A binder to the bacterial nucleoid-associated protein H0W96_08960 faced two kinds of surface at once: helices mixing methionine with polar glutamine, and a glycine- and leucine-rich tail. Substitutions in a nanobody were compared at this site, each candidate being made from the best design so far, termed the template. All structures and outcomes were computed predictions, with nothing measured in a laboratory.

Target sequence: MPQPNMNQMMQQVQKMQKDMMAAQEQLANETVSSSAGGGMVTVTVTGDLVVKDIKIDPQAIDPEDPELLQDMVLAAVNEAIRQAQEMAANKMGGLTGGLDLGGLGGLGLGM

Starting nanobody: EVQLVESGGGLVQPGGSLTLSCAASGFPVLLFIIAWYRQAPGKKRELVAGILGGGKPNYMDSVKGRFTISRDNAKNSVYLQMNSLRAEDTAVYYCARLDLAELLLGGIKHWGQGTLVTVSS

This is the structural model for those sequences.
Amino acid sequence: MPQPNMNQMMQQVQKMQKDMMAAQEQLANETVSSSAGGGMVTVTVTGDLVVKDIKIDPQAIDPEDPELLQDMVLAAVNEAIRQAQEMAANKMGGLTGGLDLGGLGGLGLGM
Amino acid sequence: EVQLVESGGGLVQPGGSLTLSCAASGFPVLLFIIAWYRQAPGKKRELVAGILGGGKPNYMDSVKGRFTISRDNAKNSVYLQMNSLRAEDTAVYYCARLDLAELLLGGIKHWGQGTLVTVSS
Repeated sequence: MPQPNMNQMMQQVQKMQKDMMAAQEQLANETVSSSAGGGMVTVTVTGDLVVKDIKIDPQAIDPEDPELLQDMVLAAVNEAIRQAQEMAANKMGGLTGGLDLGGLGGLGLGM
Repeated sequence: EVQLVESGGGLVQPGGSLTLSCAASGFPVLLFIIAWYRQAPGKKRELVAGILGGGKPNYMDSVKGRFTISRDNAKNSVYLQMNSLRAEDTAVYYCARLDLAELLLGGIKHWGQGTLVTVSS
């Protein structure tokens, strides 16, 4: 089989670039939410890992046991971040899965 | 501002191990392709390993099985674990962010300052 020519490789890379930039923009506007304490604490995180919102049910606030609320917030934040990272990795992995850096290794050095 | 800062280089004996770190700021590493390059004295800078957008590693044959690239999204950092080091691994190691548009136009623009790895008895 003949090897791909430079024009075919450049078109493939240009499409991948466009798709990656679009995905990055979409992730900044997409969110995931996670809850702890049966819904007492809910945290929302964007696909580019910005914590956007924390909602705490007033019934979760017990001045005599602040560690319980702290534990619920910690759990909700960590789970929301995990889900956002998974969402971002899945979206970016689908776009770059066919890329072989060895084939592109010389292009980035001006060679 | 996009910055990449390598650390962890040093002197190590053949057969030894070393972990290099690339701390990034100004962008989230999980959304970009990050690669390690190295440059031995008198040689061209060469690709060593990269981590793709979904976390998929990619290695050159010369290091496959000995080096492991990984990413820590919480620390916004990429690591290169180097095992079974050989004298020919002696080089300045650079971390780079690969922008595919810039690859097409003939250059990587985002490099760290480099960290020296010396493998010697």

Residues were numbered sequentially along each chain, not by an antibody scheme.

## Candidate 1

Gly53Val replaced a CDR2 glycine whose backbone hydrogen-bonded to target Thr96, and Gly106Tyr a CDR3 glycine that grazed target Gly110. Predicted binding deteriorated versus the template. The complex could not be modelled reliably, and neither substitution could be singled out.

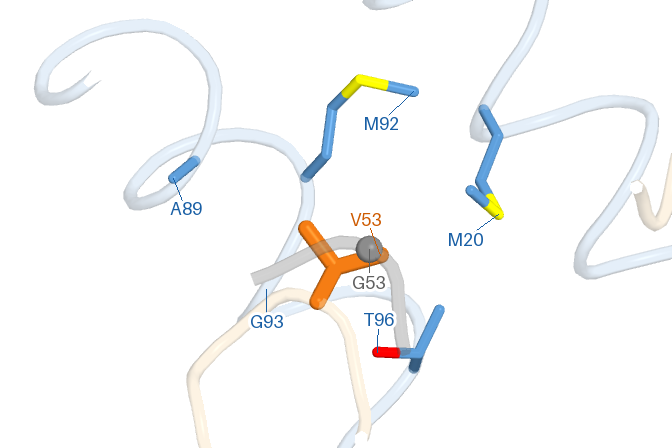
Gly53Val near target Met92 and Thr96, with the old residue gray, the new orange and the target's residues blue. Each close-up shows one of several predicted models, with close polar atoms joined by dashes; the text counts only contacts that most of the models share.

## Candidate 2

Leu104Val shortened a CDR3 side chain lying against target Met10, Val13 and Gln14. The modelled interface was plausibly as stable as before, and the template was retained. Valine kept the first two contacts, suggesting that the third mattered little here.

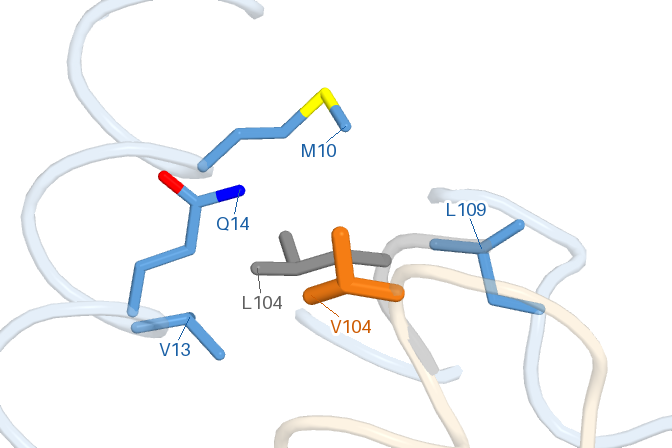
Leu104Val with target Met10, Val13 and Gln14.

## Candidate 3

Asn58Phe removed a CDR2 amide that touched target Leu101 and hydrogen-bonded to its backbone. It appeared to impair predicted binding. No dependable pose emerged, but phenylalanine's inability to form that bond offered a likely reason.

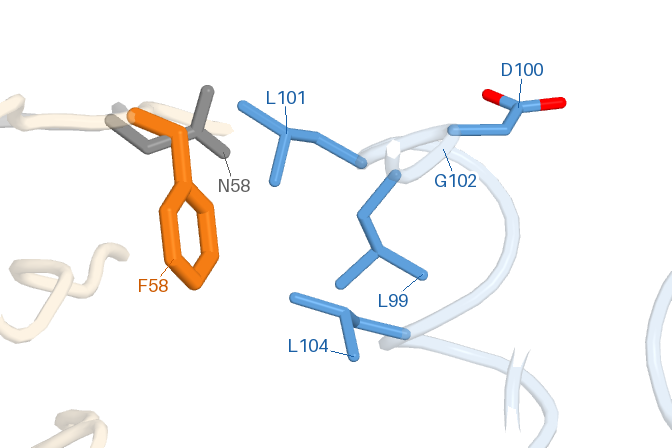
Asn58Phe with target Asp100, Leu101 and Gly102.

## Candidate 4

Gly53Pro altered the glycine bonded to target Thr96. It was expected to make binding tighter and was carried forward. Proline traded that bond for packing against target Met92 and Thr96, while binder Leu103 gained a backbone hydrogen bond with target Gly108. The ring probably supplied nonpolar surface while stiffening CDR2.

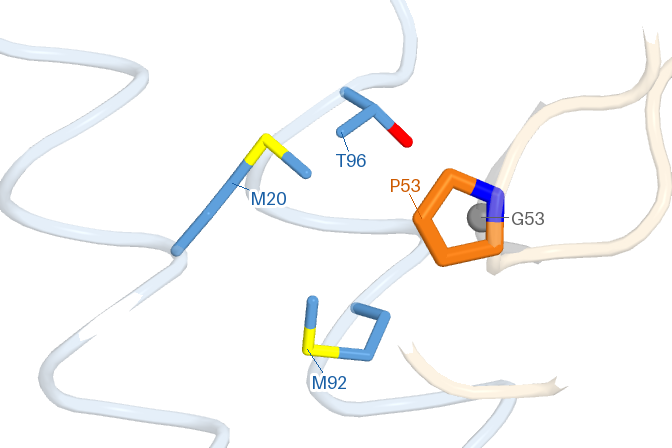
Gly53Pro with target Met20, Met92 and Thr96.

## Candidate 5

Phe32Tyr changed a CDR1 ring resting on target Gln24, and Leu104Val a side chain now touching target Met10 and Val13. All told, the variant was predicted to bind more strongly and became the template. Tyr32 kept its contact, and Val104 additionally reached target Leu104. Binder Leu100 and Leu103 gained packing, although binder Asp99 lost its hydrogen bond to target Gln17. The earlier neutrality of Leu104Val pointed to tyrosine or the combination, without separating them.

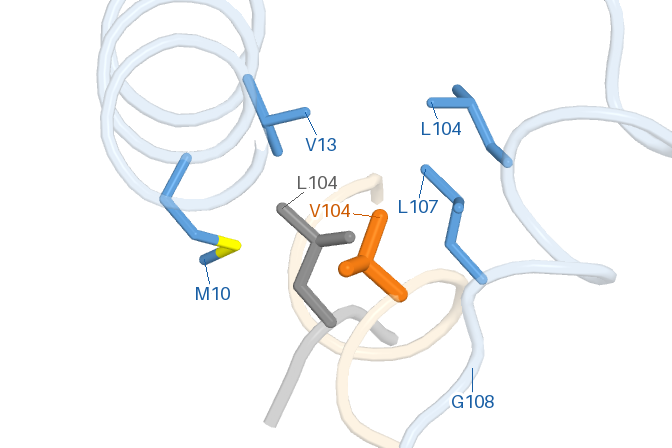
Leu104Val with target Met10, Val13 and Leu104.

## Candidate 6

Ala101Val and Gly107Tyr enlarged CDR3 residues that only brushed target Val13 and Met111, respectively. Predicted binding improved greatly, and both entered the template. Val101 met target Gln14, while Tyr107 lay against target Gly110 and Met111, hydrogen-bonding to the latter's backbone. Binder Asp99 also regained its bond to target Gln17. The pair plausibly seated CDR3 more snugly between helix and tail.

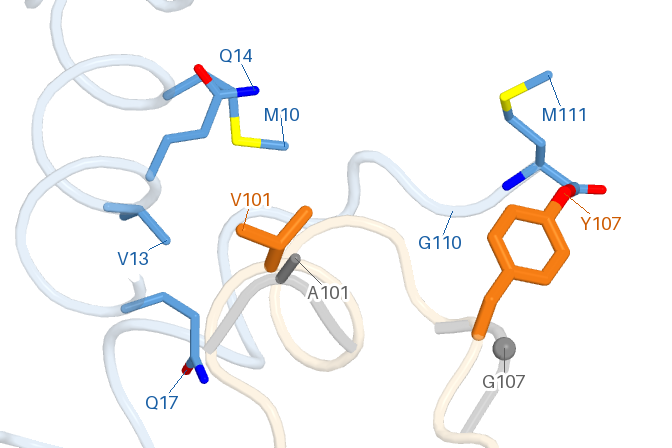
Ala101Val and Gly107Tyr with target Val13, Gln14, Gly110 and Met111.

## Candidate 7

Asp99Tyr replaced the CDR3 aspartate bonded to target Gln17. Leu105Ile altered a residue that contacted target Met10 and Leu109 and shared a backbone hydrogen bond with target Gly110. The modelled interface was plausibly far less stable. Tyr99 touched the glutamine without bonding, and Ile105 scarcely reached the methionine, so either loss could have contributed.

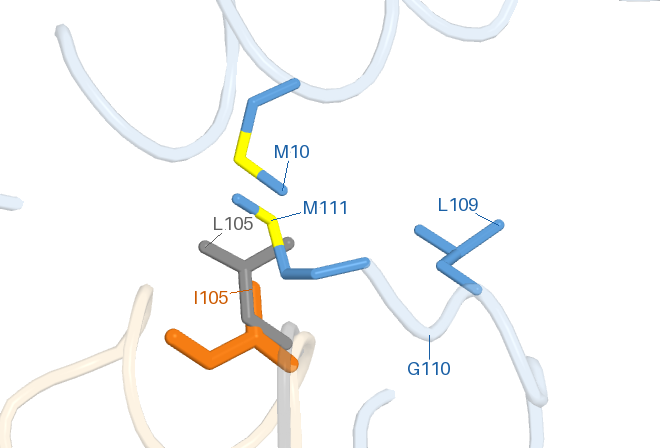
Leu105Ile with target Met10, Leu109 and Gly110.

## Candidate 8

Leu31Ile and Ile33Glu both lay in CDR1. Leu31 had contacted target Gln24, Leu27 and Asp48, its backbone bonding to the glutamine, while Ile33 had touched target Met20 and Leu101. The pair appeared to impair predicted binding severely, leaving no trustworthy pose. A charge between hydrophobic residues was a likely cause, although it was not tested alone.

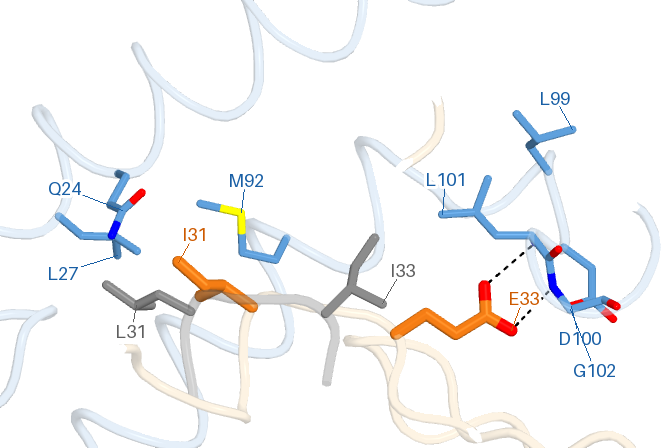
Leu31Ile and Ile33Glu with target Gln24, Leu27 and Leu101.

## Candidate 9

Asp99Tyr, now alone, removed the carboxylate bonded to target Gln17. It was expected to make binding much weaker. Tyrosine again offered only packing, and binder Leu98 lost contact with target Leu101, while binder Val104 lost its backbone bond with target Leu109. The aspartate therefore seemed to help position the whole loop.

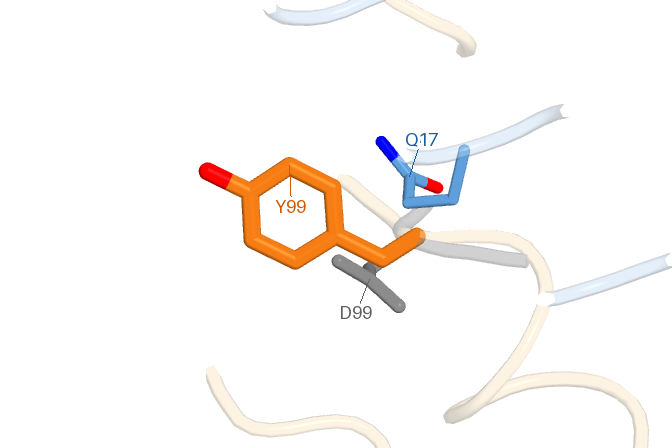
Asp99Tyr with target Gln17.

## Candidate 10

Val101Glu changed the residue against target Gln14. Val104Ile enlarged one nestled among target Met10, Val13, Leu104, Leu107 and Leu109, with a backbone bond to the last. Overall, the variant was predicted to bind more weakly. Glu101 touched target Gln14 and Gln17, but Ile104 retained only target Met10 and Val13. Crowding of the tail or the new charge might have been responsible.

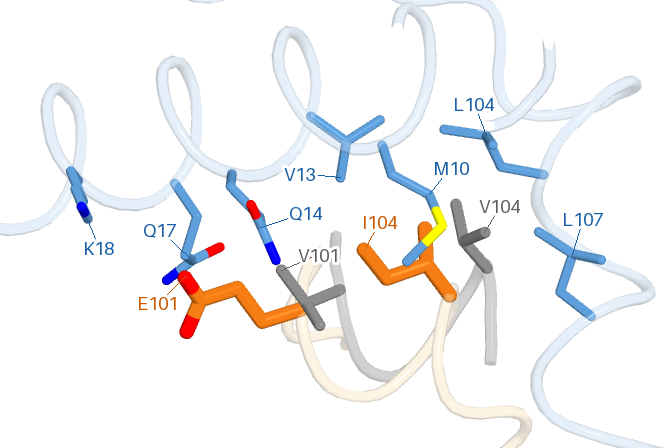
Val104Ile and Val101Glu with target Met10, Val13, Gln14 and Gln17.

## Candidate 11

Leu100Phe replaced a CDR3 leucine that contacted target Met16, Met20 and Leu99 and bonded through its backbone to target Gln17. Computed binding deteriorated sharply. Phenylalanine preserved these interactions and added target Thr96, but binder Ile33 lost target Met20 and binder Leu98 lost target Leu101. The larger ring probably disturbed its neighbours' packing.

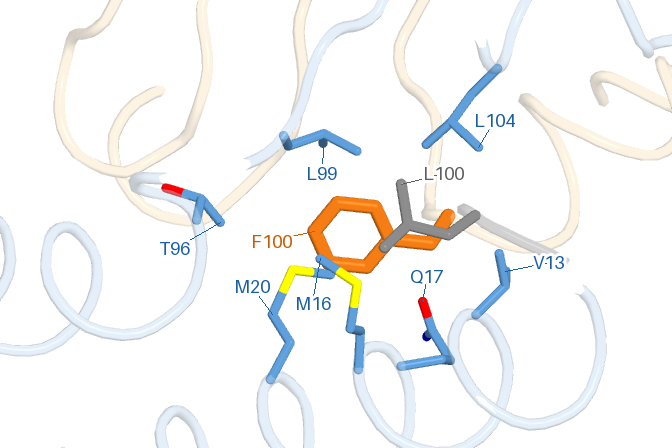
Leu100Phe with target Met16, Met20, Thr96 and Leu99.

## Candidate 12

Tyr107Met removed the ring lying on target Gly110 and Met111. The modelled interface was plausibly as stable as before, and tyrosine stayed. Methionine made no persistent contact, implying that the tyrosine's packing and hydrogen bond were dispensable.

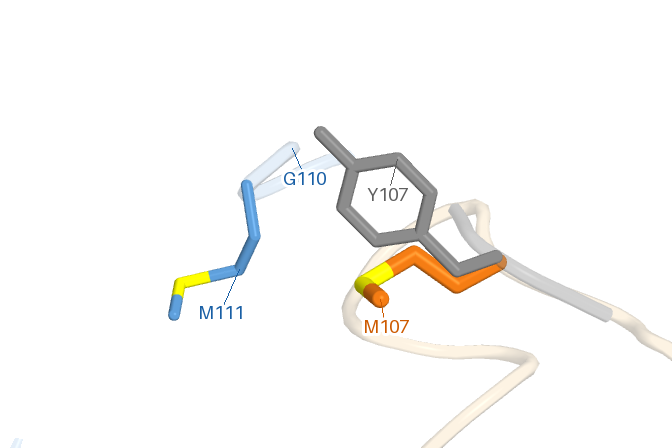
Tyr107Met with target Gly110 and Met111.

## Candidate 13

Asn58Phe and Asp99Ser replaced the hydrogen-bond partners of target Leu101 and Gln17, respectively. Together they appeared to impair predicted binding greatly. The nanobody shifted, with Phe58 against target Leu101 and Met111 and Ser99 hardly reaching the glutamine. Losing both polar anchors may have allowed the movement.

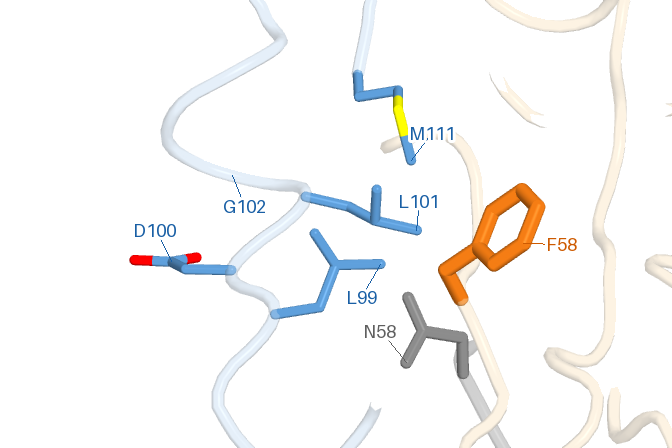
Asn58Phe with target Leu101 and Met111.

## Candidate 14

Tyr107Val put a small branched residue where tyrosine had engaged target Gly110 and Met111. Binding was expected to be about the same, and the template stood. Valine found no lasting partner, and binder Val104 and Leu105 lost their backbone bonds to the tail. This tolerance suggested, indirectly, that Ala101Val had contributed more to candidate 6.

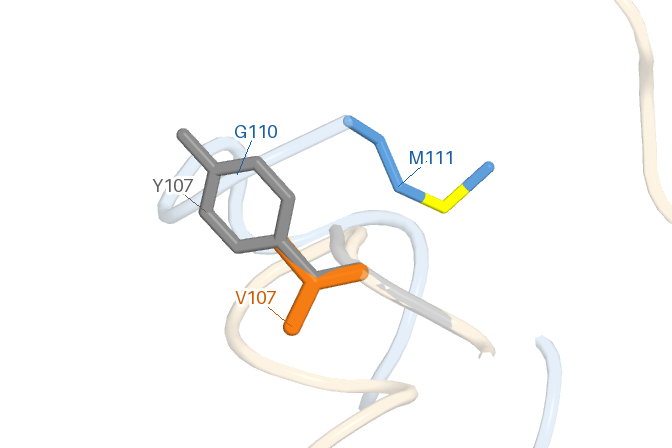
Tyr107Val with target Gly110 and Met111.

## Candidate 15

Asn58Phe removed the amide bonded to target Leu101, and Val101Glu the valine against target Gln14. All told, the variant was predicted to bind far more weakly. Phe58 kept only packing, Glu101 moved to target Gln17, and a shifted pose cost CDR1 its packing against target Gln24. The two effects could not be separated.

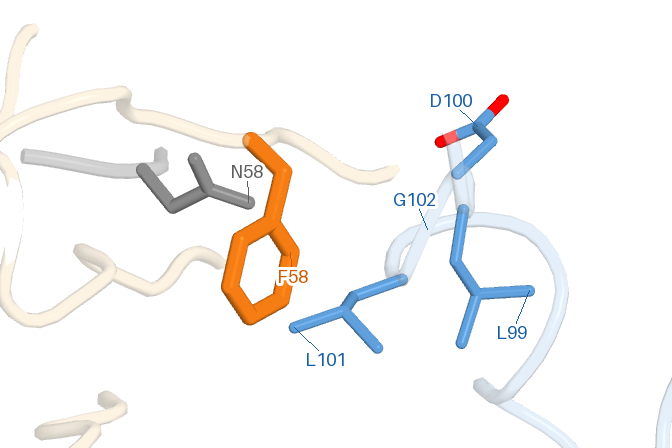
Asn58Phe with target Leu99, Asp100 and Leu101.

## Candidate 16

Pro53Ser replaced the ring resting on target Met92 and Thr96. Predicted binding deteriorated versus the template. Serine touched only the methionine, consistent with a benefit from proline's shape and rigidity.

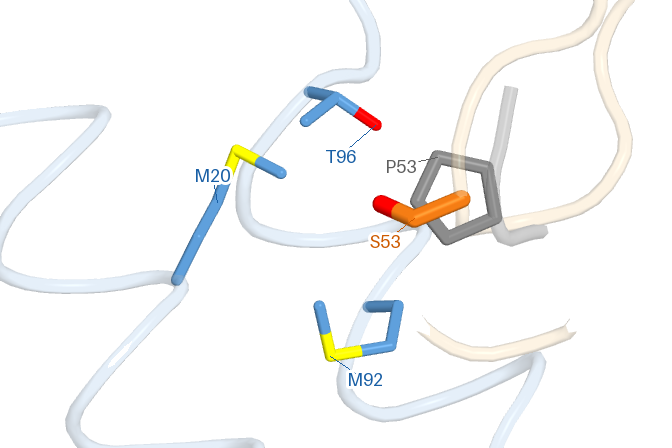
Pro53Ser with target Met20, Met92 and Thr96.

## Candidate 17

Gly54Phe added bulk where CDR2 had skimmed target Ala89, Met92, Gly93 and Thr96. The modelled interface was plausibly less stable. Phe54 lay along target Ala88, Ala89, Met92 and Gly93 and bonded through its backbone to target Thr96, while binder Leu100 lost target Met20. These mostly richer contacts did not explain the decline.

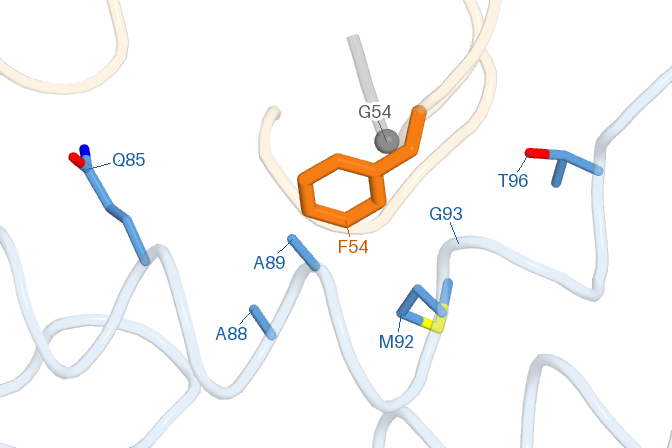
Gly54Phe with target Ala88, Ala89, Met92, Gly93 and Thr96.

## The resulting design

Candidate 6 was the best overall, predicted to bind far better than the start. It carried Phe32Tyr, Gly53Pro, Ala101Val, Leu104Val and Gly107Tyr.

Final sequence: EVQLVESGGGLVQPGGSLTLSCAASGFPVLLYIIAWYRQAPGKKRELVAGILPGGKPNYMDSVKGRFTISRDNAKNSVYLQMNSLRAEDTAVYYCARLDLVELVLGYIKHWGQGTLVTVSS

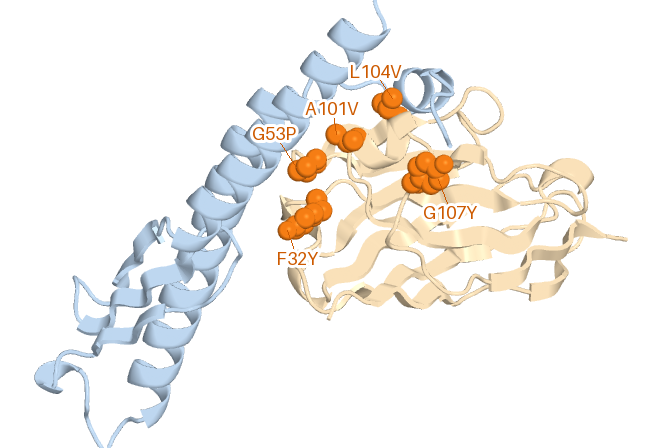
The final complex, with the target pale blue, the binder pale orange and side chains differing from the start as orange spheres.

The predictions favored a closely fitted hydrophobic surface with two polar anchors: binder Asp99 to target Gln17, and binder Asn58 to the backbone of target Leu101. In the binder's CDR3, they preferred leucine to phenylalanine at position 100 and, on evidence from paired substitutions, valines at 101 and 104. Position 107 accepted tyrosine, methionine or valine. CDR2 fared best with proline at 53 and glycine at 54, while Leu31, Tyr32 and Ile33 supplied CDR1 packing.

The predictions disfavored removing either anchor, adding aromatic bulk at binder positions 54 or 100 and, less certainly, placing glutamate at 33 or 101. Side chains that fitted without displacing their neighbours generally fared better than those that merely touched more of the target.